Antibody Fv variants against a KTSC domain-containing protein

The target is a KTSC domain-containing protein from Alphaproteobacteria.

Target sequence: MRYLCNEKARGVCLMPSTAIRRIIYDPTDRELWVTFVSGREYVYFDVPPEKFSAFSHASSRGGFFNREIRDQYAYREVTRVHRQAS

Starting Fv, numbered sequentially along each chain: VH: QVQLVESGGGVVRPGRSLRLSCAASGFTVSDSLMNWVRQAPGKGLEWVAYILGQEGIIYYRDSVKGRFTISRDDSKNTLYLQMNSLRTEDTAVYYCARFLDDVIVPGEPPPEPEVWGLGTTVTVSS VL: DIVMTQSPLSLSVTPGEPASISCRSSQSLLTVKNINFLDWYLQKPGHSPQLLIYLGSNRASGVPDRFSGSGSGTEYTLKISRVEAEDVGVYYCMQDFEIPYTFGQGTKLEIK

The predicted pose of the binder on its target:
Amino acid sequence: MRYLCNEKARGVCLMPSTAIRRIIYDPTDRELWVTFVSGREYVYFDVPPEKFSAFSHASSRGGFFNREIRDQYAYREVTRVHRQAS
Amino acid sequence: QVQLVESGGGVVRPGRSLRLSCAASGFTVSDSLMNWVRQAPGKGLEWVAYILGQEGIIYYRDSVKGRFTISRDDSKNTLYLQMNSLRTEDTAVYYCARFLDDVIVPGEPPPEPEVWGLGTTVTVSS
Amino acid sequence: DIVMTQSPLSLSVTPGEPASISCRSSQSLLTVKNINFLDWYLQKPGHSPQLLIYLGSNRASGVPDRFSGSGSGTEYTLKISRVEAEDVGVYYCMQDFEIPYTFGQGTKLEIK
């Protein structure tokens, strides 16, 4: 399955399965690091521990992210050499 | 108690199909990072595929893409590997495993341990 | 794909003596918050693999403290401070930094 960006994006490609491969949460700095199945990685700032807890227990991590994280916190994309095996 | 039990292995000729099953108890397959890992006779370990979480995100190693299908039946709490167009190089013991959670809090142990089944043997020979 | 290279491929150890196994990756396994996506496994004869060390240096539940992992980036080491008879088997490193997950070729540990 390939994700296609056929709608207007807010600087990030919105896909039917913005499926999350990995979550790293640092409670000391309140940083939420999200790696998507595409290999793209983002850090979200000032994320409360209770929001992370709800995220980690969500039945749909992609759904929770879109509703509760994506547009609620300052973020940046983590810049690195891309190693995707697409 | 947490347990994984594979079944469905056997001896088949090249080009045939087998379906492996992995019955899980003591935890929910659909909440987990579930993997198939194989080991050819006298050889090392080789990751085959996984299915991740409620959304069912799937990845395969390249050599099995298009031939193998990982799936699960949540009502039976069972993981499957459908293996089509089998080749002699697919001969191996196949393990199912629950890998550690992909939700990481630095400095904290994972909530659940990693678990492996005992394996089921697939032999593909003419 | 990330290639994982172990050395030695075989070692023979007197009980009570230390052992050390190296694993090198073809690219860095280090990412955010200094997390190394490198695991160590032991496969005892006739058994399925068992996780020993996760994320470079963390012992899995129930693993004796004589096992330790270290290293970062592309070079990792598993140490056994005092080898016991029950430690016999094949040791594997594995990366879960990126898909596909890949294992080293294995290191067979035997008792002299």

All structures and outcomes here are computed predictions, untested by experiment.

Round 1. Light F37Y adds a hydroxyl to a CDR-L1 ring that rests against target R22. Predicted binding is reduced, so the starting design remains the running best. The tyrosine keeps the contact and adds a hydrogen bond to R22, which may not repay the cost of taking a polar group out of water.

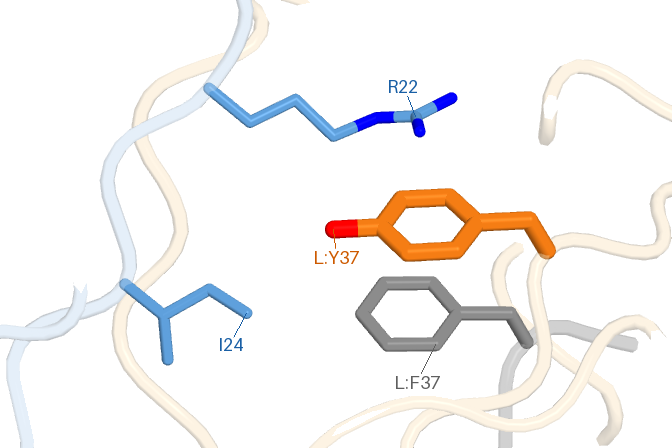
Light F37Y, with the old side chain in gray, the new one in orange, and target R22 and I24 in blue. Only one of the repeated predictions is pictured each time, with dashes for its possible hydrogen bonds; the description keeps to bonds found in a majority of the models.

Round 2. Light V32A trims a CDR-L1 side chain that touches target W33. Predicted binding is essentially unchanged, and valine stays. Alanine still reaches W33, while heavy I104 gains contact with target R22, so the extra bulk of valine seems dispensable.

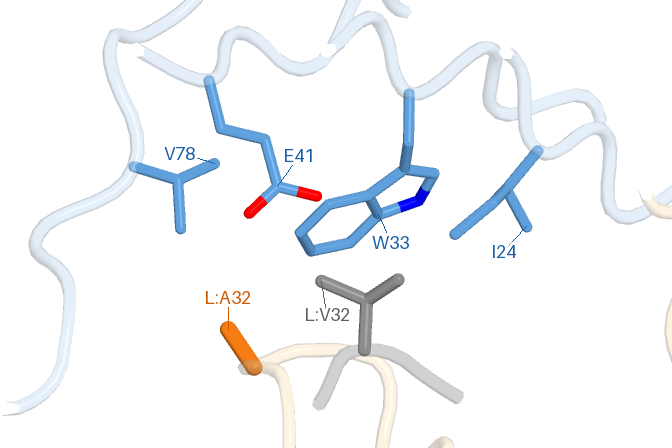
Light V32A with target I24, W33, E41 and V78.

Round 3. Light L29V shortens a CDR-L1 residue that has no consistent contact with the target. The variant is superior by the score and becomes the running best. Valine makes no lasting contact either, so the contacts do not explain the gain; an effect on loop shape is one possibility.

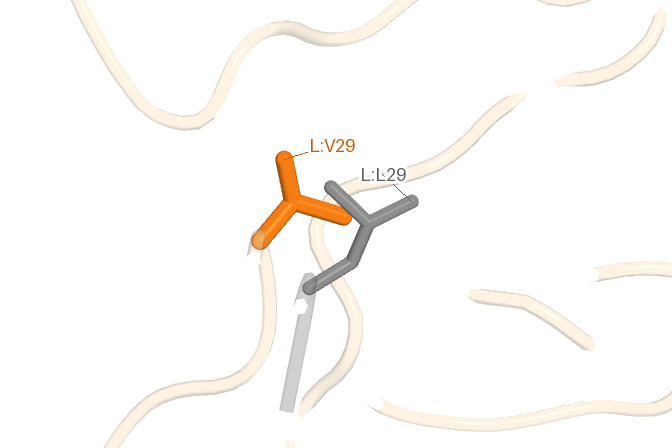
Light L29V, with no target residue near enough to be drawn.

Round 4. Heavy I104L alters a CDR-H3 residue that lies against target I24 and forms backbone hydrogen bonds with target I23 and Y25. The substitution is predicted to diminish binding greatly and is dropped. Leucine keeps the same contacts, leaving the cause uncertain. Isoleucine's β-branched side chain may better support the extended backbone that pairs with this target strand.

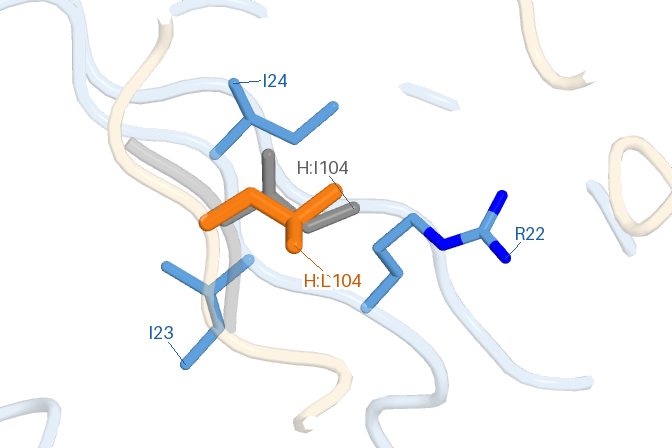
Heavy I104L beside target R22, I23 and I24.

Round 5. Heavy I57L and heavy D102L come together. In CDR-H2, I57 touches target A19; in CDR-H3, D102 touches target R22 and pairs with the backbone of target I23. Predicted binding is about the same, and neither is kept. The leucines preserve these contacts and L102 also reaches target R21, but light D96 loses its backbone hydrogen bond to target R22 and light F97 leaves target R80. Gains and losses may cancel.

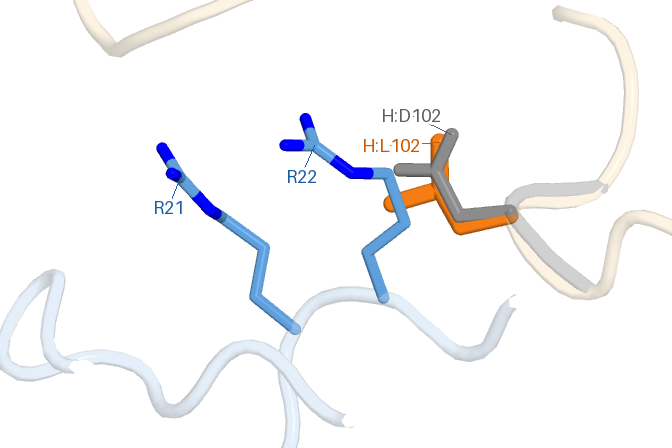
Heavy D102L with target R21 and R22.

Round 6. Heavy V103L enlarges a CDR-H3 side chain nestled against target I23 and F52. The result is inferior by the score, so valine is retained. Leucine additionally touches target S56 and R61, but the binding pose shifts, suggesting that the larger group fits only by displacing the antibody.

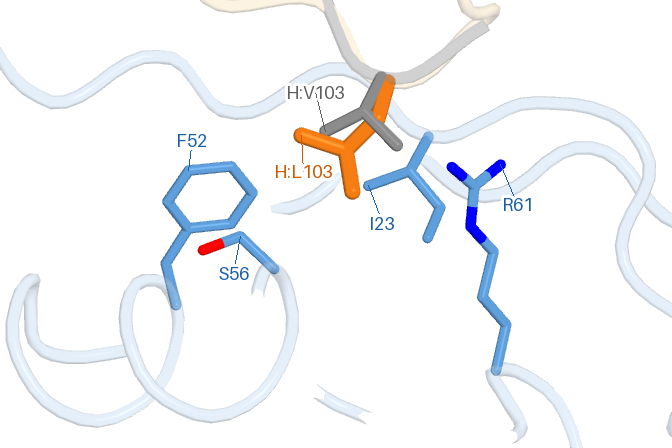
Heavy V103L among target I23, F52, S56 and R61.

Round 7. Light I99D puts a negative charge in CDR-L3, where isoleucine only grazes target R21. Predicted binding is improved, and the substitution joins the running best. Aspartate forms a salt bridge with R21, and heavy Y50 and light Y101 gain hydrogen bonds to the same arginine. This polar setting probably outweighs the loss of heavy Y59's contact with target V37 and light F97's backbone hydrogen bond to R21.

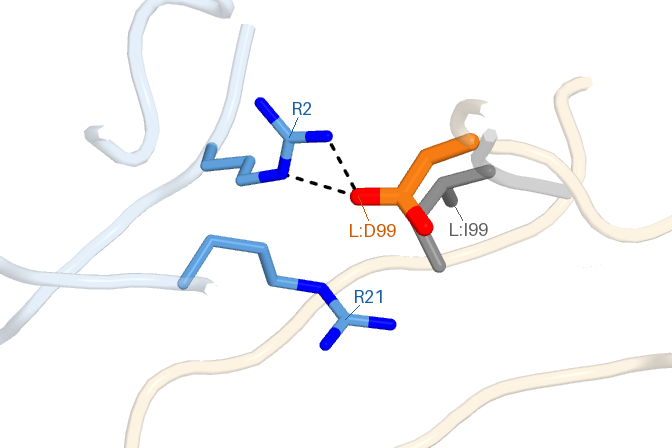
Light I99D with target R2 and R21.

Round 8. Heavy L52E and heavy E55N both change CDR-H2. L52 leans on target R21, while E55 hydrogen-bonds to target S60 and the backbone of target G62. Predicted binding is sharply reduced, and the pair is discarded. The complex cannot be modelled reliably, so there are no new contacts to read. Losing the leucine's packing, or the glutamate's charge near the start of a target helix, could be responsible, but the effects cannot be separated.

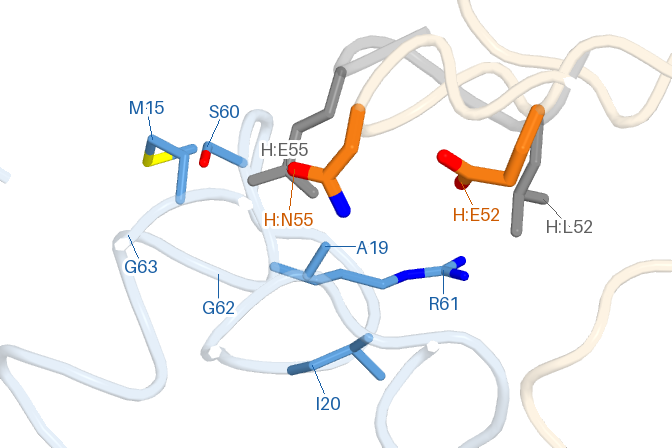
Heavy L52E and E55N, with target residues including A19, I20, S60, R61 and G62.

Round 9. Heavy D102P and heavy P106I move a proline within CDR-H3. In the running best, D102 pairs with the backbone of target I23 and forms a salt bridge with target R61, while P106 touches target I24. Together the substitutions are predicted to boost binding, and both are carried forward. P102 gives up the salt bridge, keeps the backbone bond and meets target R22. I106 touches target I24 and D26 and adds a backbone hydrogen bond with target Y25, while heavy Y50 and light Y101 let go of target R21. Isoleucine has the backbone NH that proline lacks, which plausibly extends the strand pairing, and P102 may stiffen the loop. Neither substitution can be credited alone.

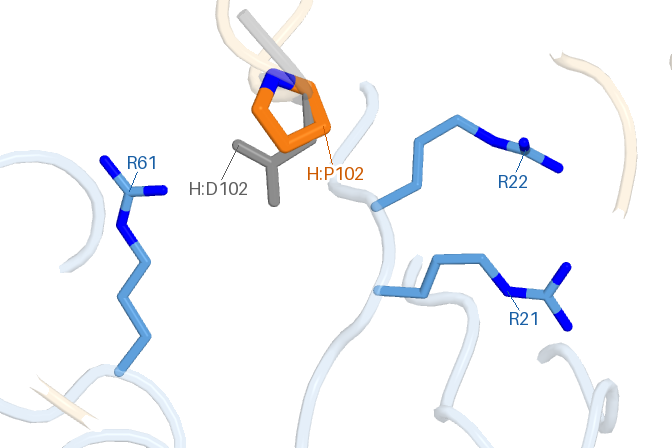
Heavy D102P with target R21, R22 and R61.

Round 10. Heavy I58S places a small polar residue at a CDR-H2 position with no persistent target contact. Predicted binding is unchanged, and so is the running best. Serine also stays out of the interface, which probably explains the indifference.

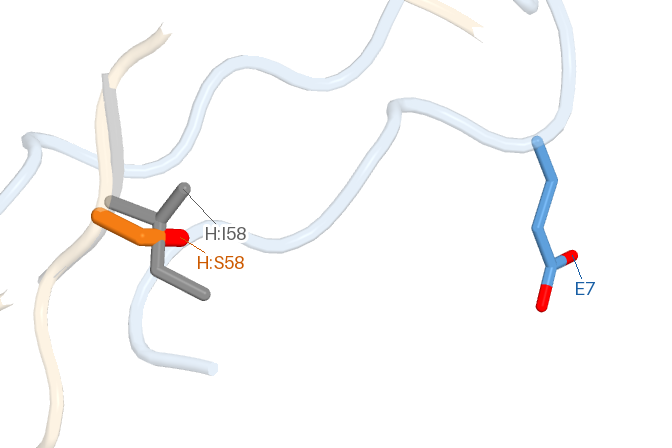
Heavy I58S with target E7.

Round 11. Heavy Y59K in CDR-H2 is paired with light E98M in CDR-L3. The tyrosine now has no stable target contact, and the glutamate just brushes target R21. The variant is comparable by the score and is set aside. Lysine only skims target V37 and methionine finds no regular partner, so both positions appear peripheral.

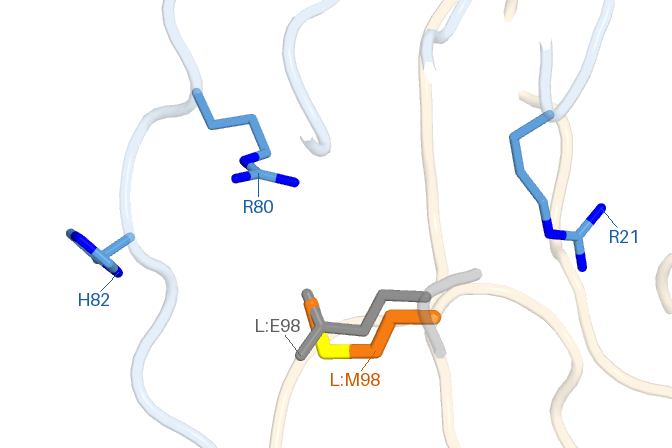
Light E98M with target R21, R80 and H82.

Round 12. Heavy D101L replaces a CDR-H3 residue salt-bridged to target R61, and light F97M replaces a CDR-L3 residue whose backbone hydrogen-bonds to target R22. Predicted binding holds level, and neither is adopted. L101 hardly reaches R61, whereas M97 keeps the backbone bond and adds contact with target R80. Heavy P102 also gains target R21 as heavy V103 loses target F52. New packing may offset the losses, or the salt bridge may contribute little.

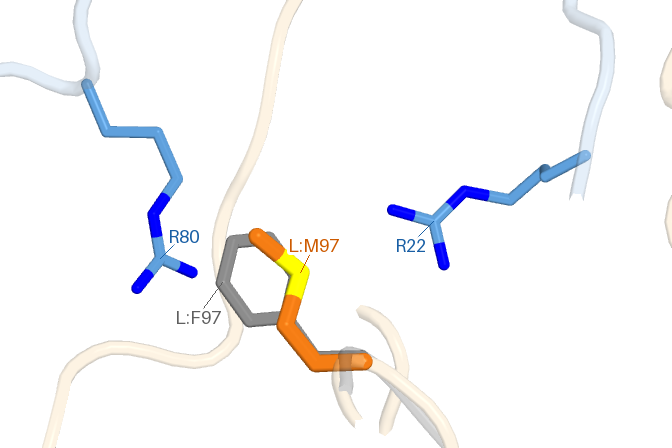
Light F97M with target R22 and R80.

Round 13. Light F97Y adds a hydroxyl at that same position, where the backbone bonds to target R22. With predicted binding unchanged, phenylalanine stays. Tyrosine preserves the bond, as expected for an interaction made through the main chain.

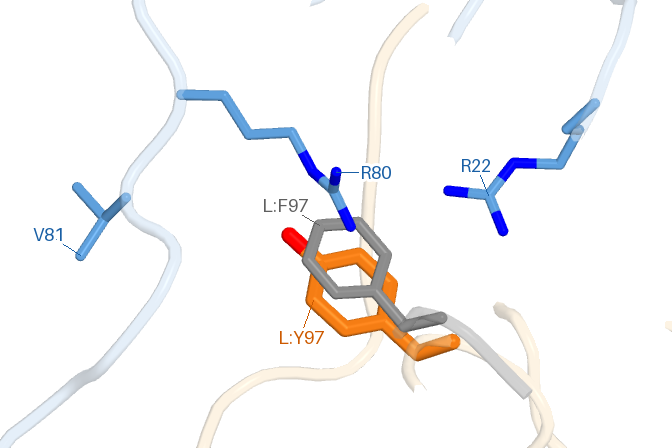
Light F97Y with target R22, R80 and V81.

Round 14. Light K33R exchanges positive residues in CDR-L1, where lysine lies against target W33 and forms salt bridges with target D26, D29 and E31. The two are about equal by the score, and lysine remains. Arginine retains W33 but bridges only to D26, suggesting that the exact set of salt bridges matters little when the charge is preserved.

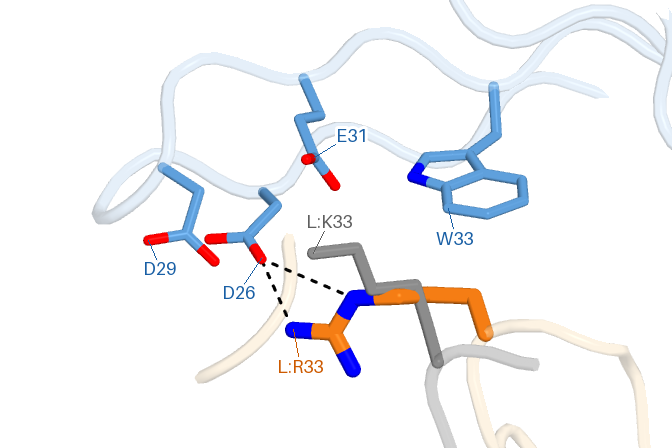
Light K33R with target D26, D29, E31 and W33.

Round 15. Heavy Q54E charges a CDR-H2 residue touching target S59, and heavy V105W enlarges a CDR-H3 residue touching target P27 and F52. Predicted binding is effectively unchanged, so both are left behind. Glutamate still meets S59, and tryptophan spreads further onto target Y25, P49 and S53. The site seems to have room for a large ring, although opposing effects of the two substitutions cannot be excluded.

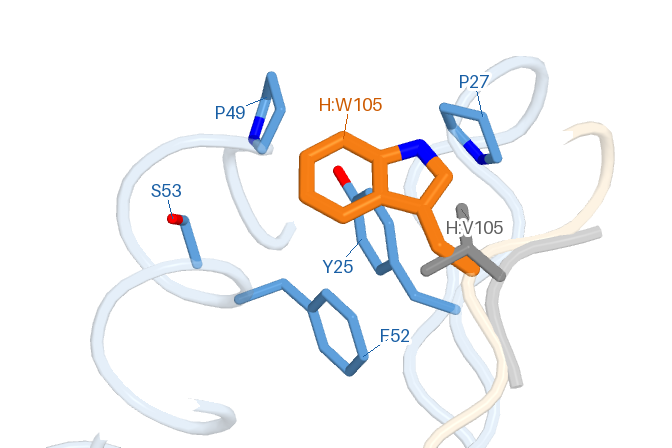
Heavy V105W with target Y25, P27, P49, F52 and S53.

Round 16. Light Q27H changes a CDR-L1 residue with no sustained target contact. The substitution is predicted to leave binding about where it is and is not kept. Histidine touches target Q84, but that residue lies near the chain's end and may be too mobile to offer much.

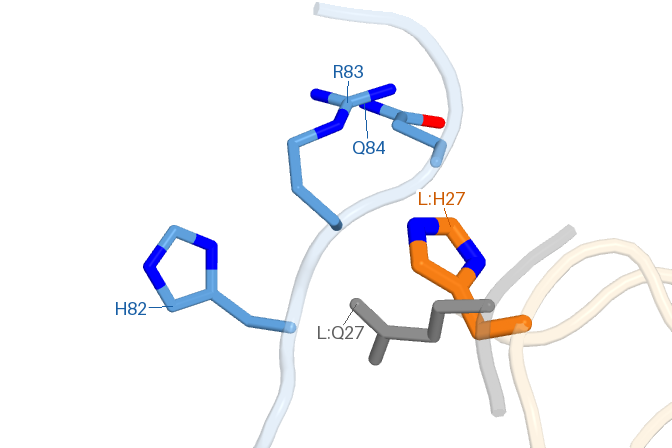
Light Q27H with target H82, R83 and Q84.

Round 17. Light E98D shortens the CDR-L3 acid that makes glancing contact with target R21. Predicted binding is unchanged, and the running best stands. Aspartate forms a salt bridge with R21, perhaps adding little because light D99 already pairs with that charge.

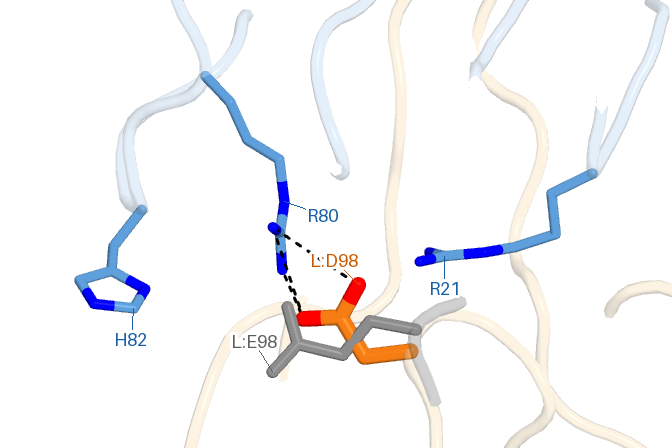
Light E98D with target R21, R80 and H82.

The overall best is the round 9 design, carrying light L29V, light I99D, heavy D102P and heavy P106I. It is far superior to the start by the score, and its interface is predicted with confidence.

Final sequence: VH: QVQLVESGGGVVRPGRSLRLSCAASGFTVSDSLMNWVRQAPGKGLEWVAYILGQEGIIYYRDSVKGRFTISRDDSKNTLYLQMNSLRTEDTAVYYCARFLDPVIVIGEPPPEPEVWGLGTTVTVSS VL: DIVMTQSPLSLSVTPGEPASISCRSSQSVLTVKNINFLDWYLQKPGHSPQLLIYLGSNRASGVPDRFSGSGSGTEYTLKISRVEAEDVGVYYCMQDFEDPYTFGQGTKLEIK

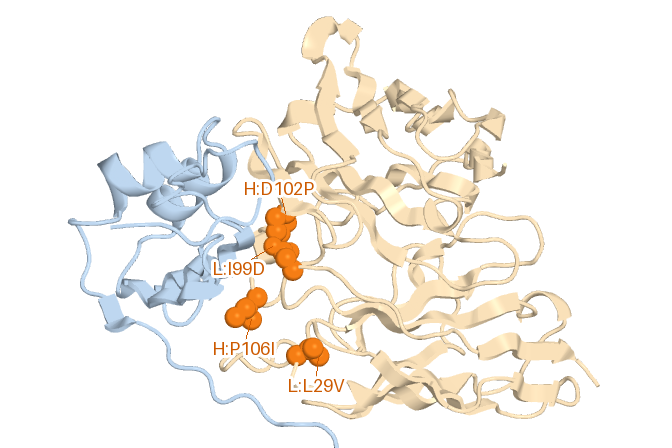
The final complex, with the target in pale blue, the binder in pale orange and the side chains that differ from the start as orange spheres.

The predictions favor a binder whose CDR-H3 pairs, backbone to backbone, with the target strand at I23 and Y25. Heavy positions 102, 104 and 106 carry this pairing, with isoleucine strongly preferred to leucine at 104, and P102 and I106 favored as a pair. Heavy 103 suits a compact valine against target I23 and F52, whereas heavy 105 appears to tolerate more bulk.

Around this core, the predictions favor an acid at light 99 facing target R21, phenylalanine over tyrosine at light 37 against target R22, and valine over leucine at light 29, outside the interface. Either lysine or arginine serves at light 33 beside the target's acidic D26, D29 and E31. Heavy L52 and E55 are best preserved, since changing them together is very costly in the model. Avoid assuming that a conservative substitution in the core is harmless, or that an added contact will by itself improve predicted binding.